The target is FAD assembly factor SdhE from Gammaproteobacteria.

Target sequence: MREMREMREQREDDRQYDRVLWRSRRGMLELDLVLVDFARARYALLPCVEQAAYRGLLDQDDWTVWDWLQRRATPPAAYAAIVESIVAFVADGVHQRRE

Starting antibody Fv, with VH and VL each numbered sequentially: VH: EVQLQESGPSLVKPSQTLSLTCSVTGDRISGLDVSWIRKFPGNKLEYMGYIDYDGDTYYHPSLKSRISITRDTSKNQHYLQLSSVTTEDTATYYCANHKQFYWGEGTLVTVSA VL: DIVLTQSPATLSVTPGDSVSLSCRASQSIYSDLHWYQQKSHESPRLLIKYSSKLASGIPSRFSGSGSGTDFTLSINSVETEDFGMYFCQQDASPLLTFGGGTKLEIK

The two are predicted to dock like this:
Amino acid sequence: MREMREMREQREDDRQYDRVLWRSRRGMLELDLVLVDFARARYALLPCVEQAAYRGLLDQDDWTVWDWLQRRATPPAAYAAIVESIVAFVADGVHQRRE
Amino acid sequence: EVQLQESGPSLVKPSQTLSLTCSVTGDRISGLDVSWIRKFPGNKLEYMGYIDYDGDTYYHPSLKSRISITRDTSKNQHYLQLSSVTTEDTATYYCANHKQFYWGEGTLVTVSA
Amino acid sequence: DIVLTQSPATLSVTPGDSVSLSCRASQSIYSDLHWYQQKSHESPRLLIKYSSKLASGIPSRFSGSGSGTDFTLSINSVETEDFGMYFCQQDASPLLTFGGGTKLEIK
Repeated sequence: MREMREMREQREDDRQYDRVLWRSRRGMLELDLVLVDFARARYALLPCVEQAAYRGLLDQDDWTVWDWLQRRATPPAAYAAIVESIVAFVADGVHQRRE
Repeated sequence: EVQLQESGPSLVKPSQTLSLTCSVTGDRISGLDVSWIRKFPGNKLEYMGYIDYDGDTYYHPSLKSRISITRDTSKNQHYLQLSSVTTEDTATYYCANHKQFYWGEGTLVTVSA
Repeated sequence: DIVLTQSPATLSVTPGDSVSLSCRASQSIYSDLHWYQQKSHESPRLLIKYSSKLASGIPSRFSGSGSGTDFTLSINSVETEDFGMYFCQQDASPLLTFGGGTKLEIK
């Protein structure tokens, strides 16, 4: 019984991860260049609270998310940490390309 | 604001290829995925497939042997071709963007001898 | 394919009634369920996105709820302009699917 429950939970986690990757692609090039790479590189490694925050972020309007990432607006407290994680991820990628 | 508009012939004979064009206009249309959806005379909607902004295509399995979705990015036009049509392909055809929820006006295509 | 089953197929009501339309998914689609209205000779009109988020310009008498496999569109105090077809649509995966529709008609 425990093995069946754990297998079901793992399959659900895998489906959630696949959904997150699919939903991270918004059809807005500027945002997709950020979110798809972030989701692939970081989502599975995030604490559960931040994973839930990221999933909630995907339900927000694209321009709202973009304004948060561009620091043109302050995200709600629920999204503040995940937005900072994404911004930091982008900054690391830019620094690595300077060579 | 994005606008999508379908165009093409309204009557196609059985066994021919149905060809439609979707013209995309408006602000910020760069990087737009374009989907094709049809509504049959029973009010049933069928998602046919899409082409993403990288040019990769995804087709409904029931249509993949007959469908081709292509684009010309310099004209902001997307194209649907459906080969070997029968009267069961009579429907209103829409182009749409499913991520930003834009829909074209739709064009009725009748397949009749 | 993720199958969306809408019920009832037809719902006959008098203006002023409040109604609920059902959409059930064959597997969990989380909250990736959107509701459209379509009147004769018109393009689908988005009402609700992501199960419960009211689309821009849509009257507050429309609301949505549910997650997982069971979803509901509610119309509080139906108006004469609300008669037409209602569809649910999911995008939890790349192969998008639609429900079979519910026709809302005047009694």

All structures and binding outcomes here are computed predictions, not experimental measurements.

What does VH L32A + VL S93N do in CDR-H1 and CDR-L3?

Prediction: Modelled binding is about the same, and the starting design remains the template. Alanine gives up leucine's faint contact with target G27, while asparagine, like serine, only grazes target W22.

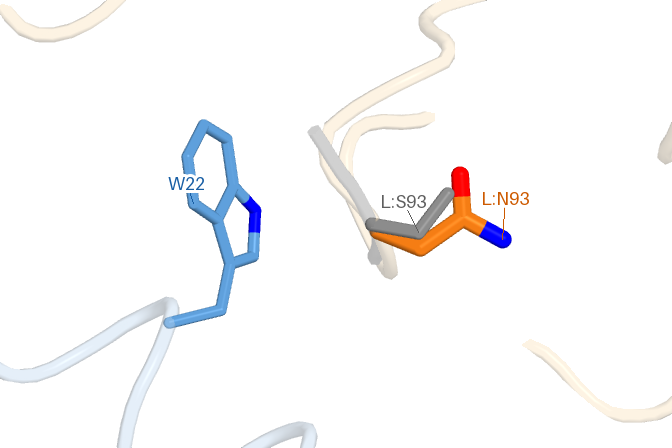
VL S93N beside target W22, with the old side chain gray, the new one orange and the target blue. Here and below, any dashes link polar atoms that lie close in one sampled model; the text follows the consensus of the predictions, so the two can differ.

How does VH Y53D + VL Y50M fare in CDR-H2 and CDR-L2?

Prediction: Computed binding holds level, so the template stays. VH Y53 packs against target R25, G27, L29 and D32 and hydrogen bonds to the last. Aspartate trades this for a salt bridge to R25, with a like charge near target D32. Methionine keeps the tyrosine's contact with target R23 but loses D59.

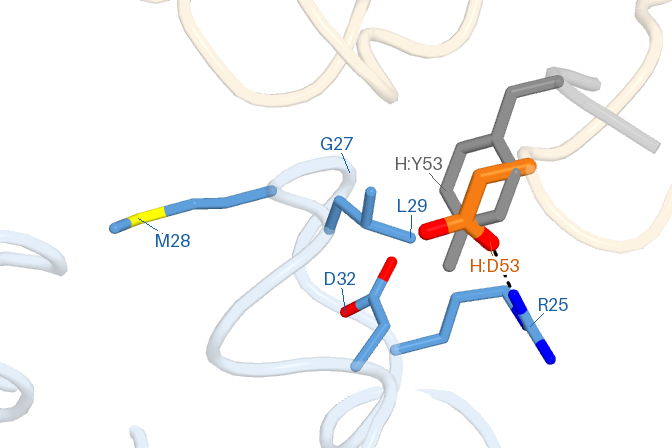
VH Y53D with target R25, G27, L29 and D32.

What about VL Y50T + VL D91H?

Prediction: Predicted binding is essentially unchanged, and neither mutation is kept. Threonine replaces packing on target R23 and D59 with a hydrogen bond to D59. In CDR-L3, VL 91 bonds to target W22 through its backbone, which histidine can supply equally well.

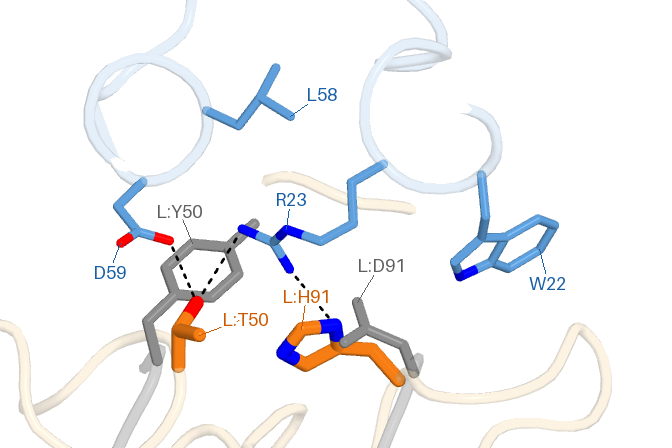
VL Y50T + VL D91H with target W22, R23 and D59.

How does VL Y50R + VL L96Y compare?

Prediction: The model finds no real difference, and the template stands. Arginine forms a salt bridge with target D59 but sits near the positive R19 and R23, and VL D32 loses its bridge to R23. The new CDR-L3 tyrosine packs on target W22 while VH K99 stops doing so. Gains and losses may cancel.

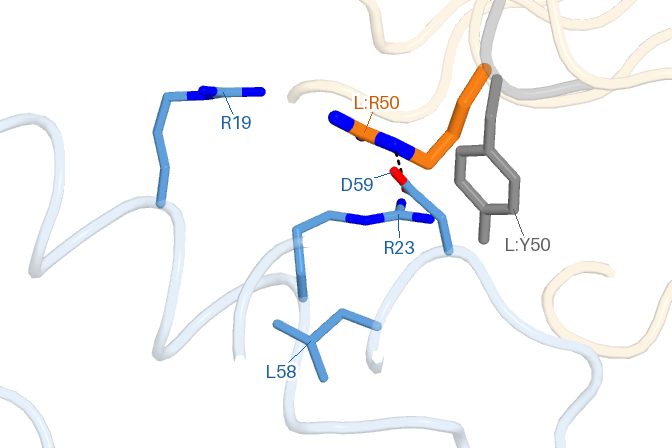
VL Y50R with target R19, R23 and D59.

What follows from VH D33I + VL Y30F + VL A92M, in CDR-H1, CDR-L1 and CDR-L3?

Prediction: This candidate is more likely to bind, by the model, and becomes the template. Isoleucine gives up a salt bridge to target R25. Phenylalanine loses the hydrogen bond to target E12 but still packs on Q16 and R19. Methionine packs on R19, which alanine hardly reaches. Elsewhere, VH R28 pairs with target E30 and VH H98 meets target W22, while VH Y53 loses its hydrogen bond to target D32. Covering the nonpolar stem of R19 may help, but no mutation can be credited alone.

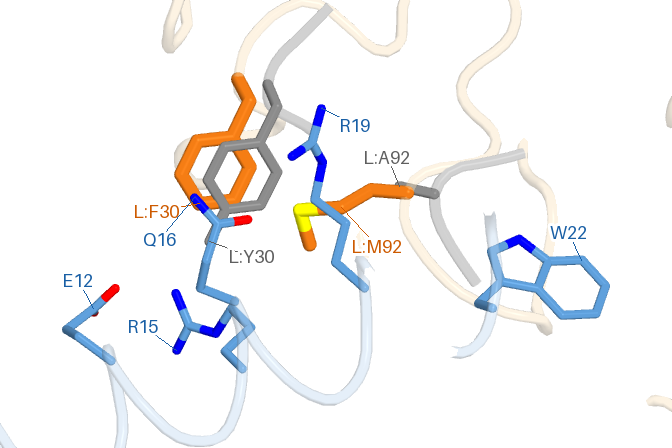
VL Y30F + VL A92M with target E12, Q16 and R19.

What do the larger rings of VH D54Y + VL Y50W do?

Prediction: Expected binding stays about level, and both are set aside. In CDR-H2, a slight contact with target R25 becomes an equally slight one with L29 and L33. Tryptophan rests on target R23 as tyrosine does, so the extra bulk seems to add little.

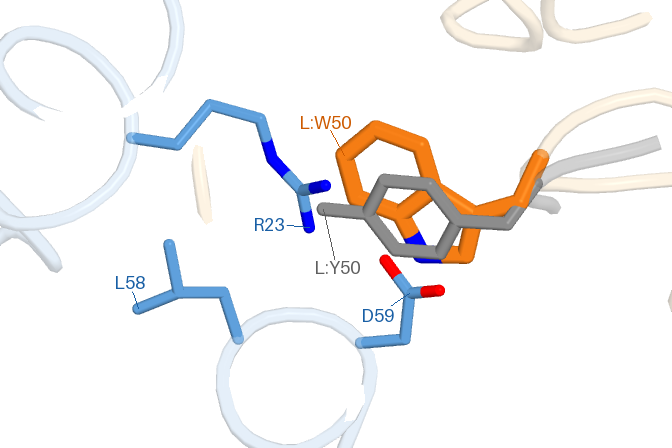
VL Y50W with target R23 and D59.

What happens with VH Y50G, in CDR-H2?

Prediction: The mutation is computed to be neutral and is not kept. Glycine removes the ring that packs on target W22, and VH H98 loses its contact there too. That packing appears dispensable in this template.

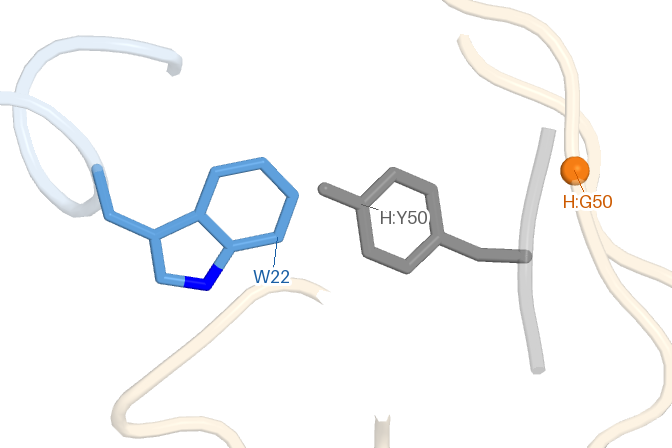
VH Y50G beside target W22.

And VH Y50K + VL F30L + VL P94D?

Prediction: Predicted binding is far weaker, and the template is retained. The model cannot place this candidate reliably, so its contacts are unknown. In the template, VH Y50 and VL P94 lie against target W22, and VL F30 against Q16 and R19. Charges beside the tryptophan ring could be costly, as could losing the phenylalanine, but the effects cannot be separated.

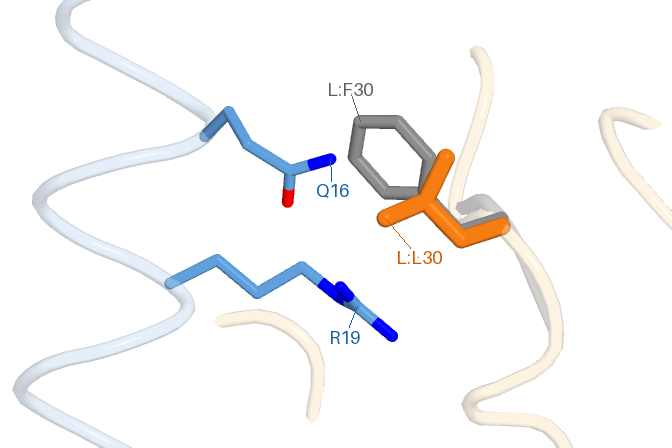
VL F30L, laid onto the template's pose, with target Q16 and R19.

How does the acidic CDR-L3 pair VL M92E + VL S93D fare?

Prediction: Modelled binding is little changed, so the template stays. Glutamate is long enough to keep methionine's packing on target R19, and it adds a salt bridge to R15 without evident benefit. Aspartate only brushes target W22, as serine does.

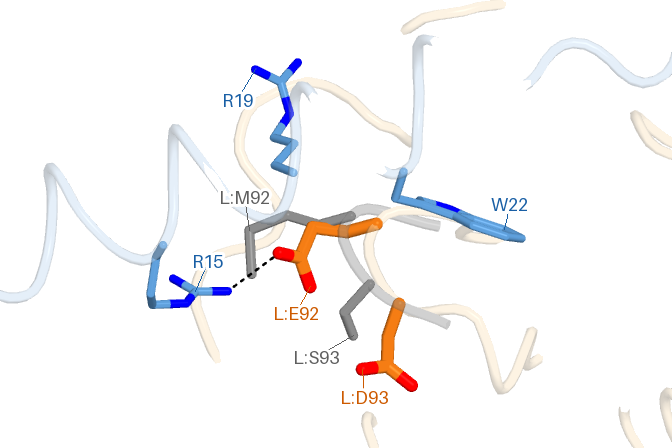
VL M92E + VL S93D with target R15, R19 and W22.

What is the effect of VL D32W + VL M92I + VL P94V?

Prediction: The combination is computed to be strongly unfavorable and is dropped. No trustworthy pose emerges. Tryptophan cannot make the salt bridges that VL D32, in CDR-L1, forms with target R19 and R23. Branched side chains also replace the methionine on target R19 and the proline on W22. Any of these could contribute.

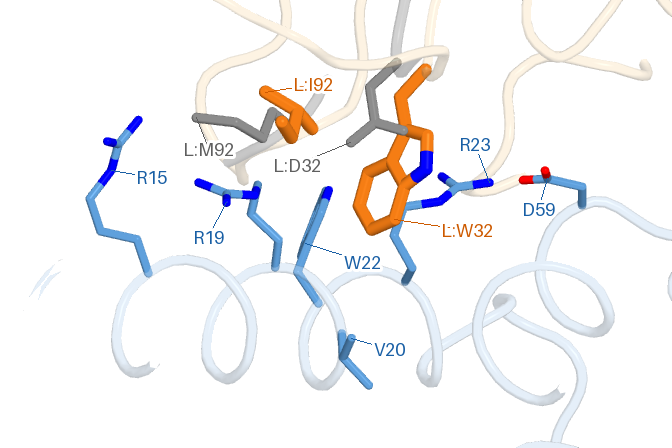
VL D32W + VL M92I with target R15, R19, W22 and R23.

What does VH L32Y do by itself?

Prediction: Predicted binding is stronger, and this becomes the template. Tyrosine, like leucine, only skims target G27, while some contacts elsewhere disappear, including the bridge from VH R28 to target E30. The contacts do not explain the gain.

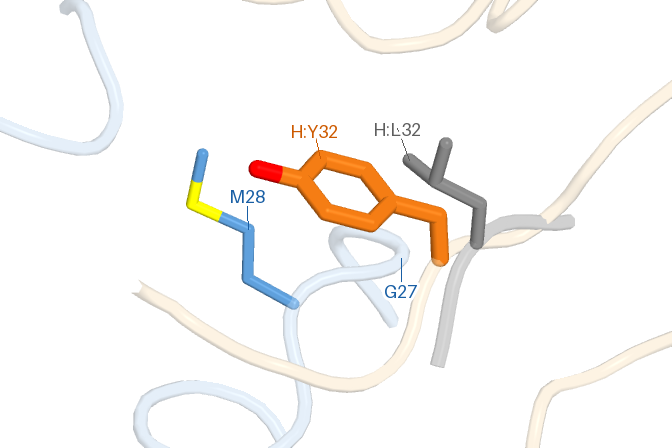
VH L32Y with target G27 and M28.

How about VH I29L + VH S30T, also in CDR-H1?

Prediction: The pair is computed to be favorable and is carried forward. VH 29, previously without a steady contact, now makes a backbone-to-backbone hydrogen bond with target L29. The light touch of VH 30 shifts from target L29 and E30 to G27 and M28. VH N97 and VH Q100 gain hydrogen bonds to the backbone of target G27 and R26 respectively, and VH Y53 packs on target L33, though VL Y50 leaves target D59. Together, the mutations may seat VH better against the target loop.

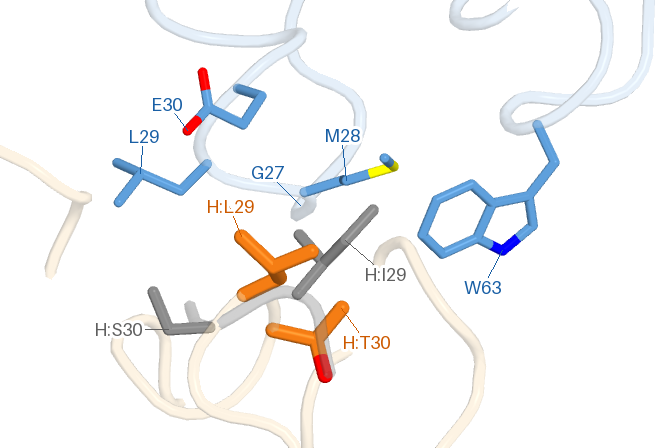
VH I29L + VH S30T with target G27, M28, L29 and E30.

What comes of VH H98L + VL I29V, in CDR-H3 and CDR-L1?

Prediction: By the model, this candidate is more likely to bind, and it takes over as the template. Leucine lacks the packing that histidine can make on target W22, and neither residue at VL 29 steadily touches the target. The contacts offer no explanation, though an effect on loop shape is possible.

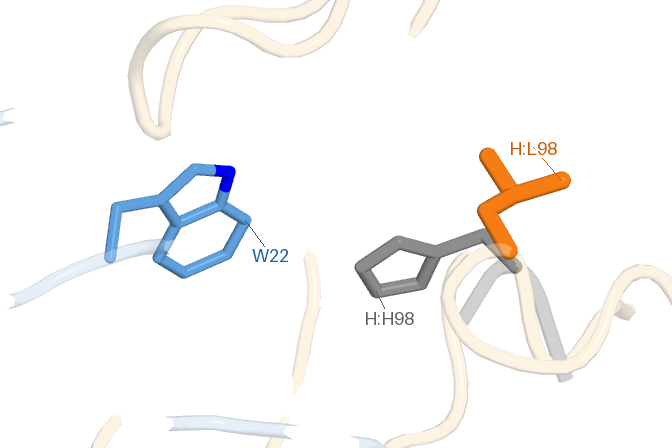
VH H98L with target W22.

How does VL M92D + VL S93E compare?

Prediction: Predicted binding is weaker, and the template stays. Aspartate forms salt bridges with target R15 and R19 but lacks methionine's packing on R19, and glutamate scarcely meets target W22. VH D54 and VH D56 lose their bridges to target R25, as VH D54 turns to target R40 and VH Y53 bonds to target D37. Since the earlier glutamate at VL 92 keeps the packing and is neutral, length may matter here, although the template and VL 93 also differ.

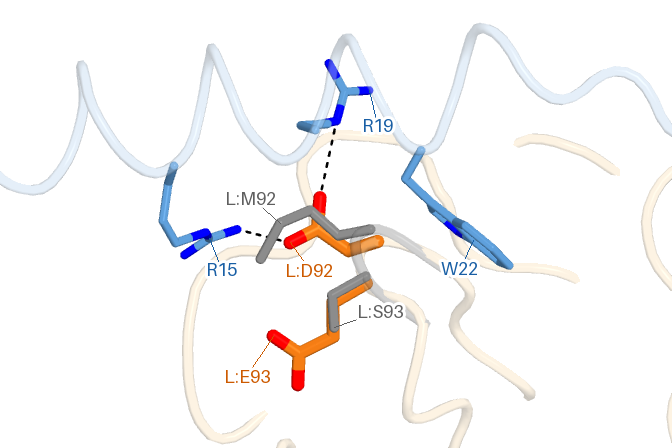
VL M92D + VL S93E with target R15, R19 and W22.

What about VH K99Y + VL Y50L + VL D91E?

Prediction: This candidate is much less likely to bind, by the model, and is not adopted. In CDR-H3, tyrosine keeps lysine's packing on target W22, R25, R26 and G27 but loses its hydrogen bonds to the backbone of W22 and R25. Leucine packs on target D59, and glutamate preserves the backbone bond to W22. VH D54 also loses its bridge to target R25. As VL 50 and VL 91 tolerate other substitutions, the lysine is the likeliest cause, though it is not tested alone.

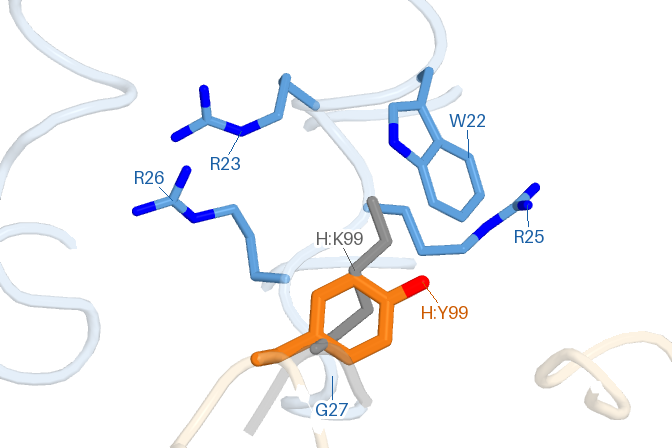
VH K99Y with target W22, R25, R26 and G27.

What does VL P94L do on its own?

Prediction: Computed binding is far weaker, so proline stays. Leucine still packs on target W22, but VH D54 loses its salt bridge to target R25 and VH K99 its bond to that residue's backbone. Proline's rigid ring may hold CDR-L3 in a shape that supports these contacts. This fits the poor predictions for the candidates with aspartate or valine here.

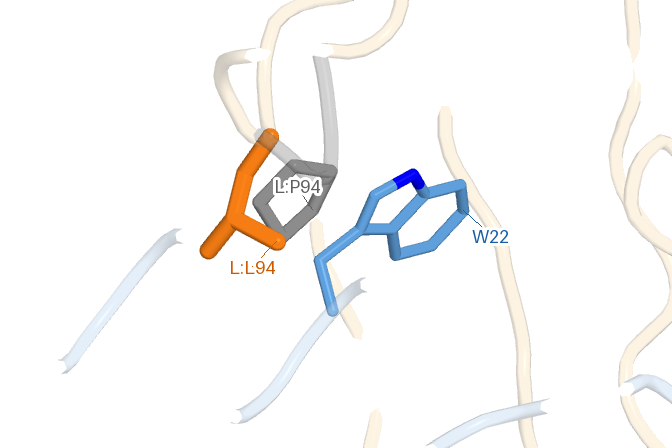
VL P94L beside target W22.

The best design overall carries VH I29L + S30T + L32Y + D33I + H98L and VL I29V + Y30F + A92M. Its predicted binding is far stronger than the starting design's, and its interface is modelled with confidence.

Final sequences: VH: EVQLQESGPSLVKPSQTLSLTCSVTGDRLTGYIVSWIRKFPGNKLEYMGYIDYDGDTYYHPSLKSRISITRDTSKNQHYLQLSSVTTEDTATYYCANLKQFYWGEGTLVTVSA VL: DIVLTQSPATLSVTPGDSVSLSCRASQSVFSDLHWYQQKSHESPRLLIKYSSKLASGIPSRFSGSGSGTDFTLSINSVETEDFGMYFCQQDMSPLLTFGGGTKLEIK

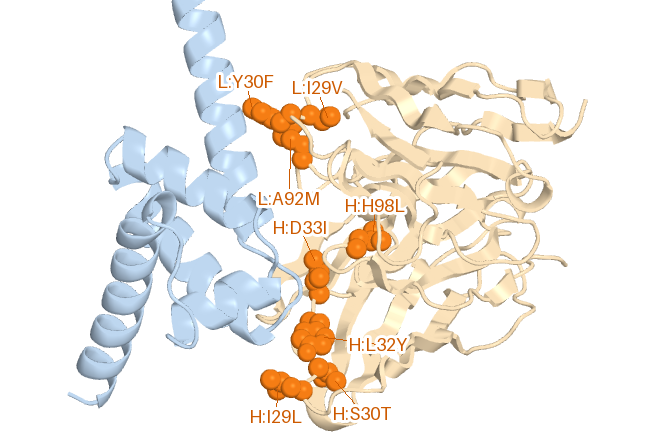
The final complex, with the target pale blue, the binder pale orange and side chains that differ from the start as orange spheres.

So what does SdhE want from a binder? The predictions favor a close fit around target W22 and the loop from R25 to M28. Proline at VL 94 sits against the tryptophan, while VH K99, N97 and Q100 hydrogen bond to the target's backbone. On one side, VH L29, Y32 and Y53 cover the hydrophobic surface of target M28, L29, L33 and V36, and VH D52, D54 and D56 pair with target R25. On the other, VL D32 pairs with target R19 and R23, while a ring at VL 30 and a long side chain at VL 92 pack on R19.

VL 50 accepts varied side chains, and added salt bridges do not reliably improve predicted binding. The predictions argue most clearly against replacing VL P94. With less certainty, because the mutations come in groups, they also disfavor giving up VH K99 or VL D32, or putting a short acid at VL 92.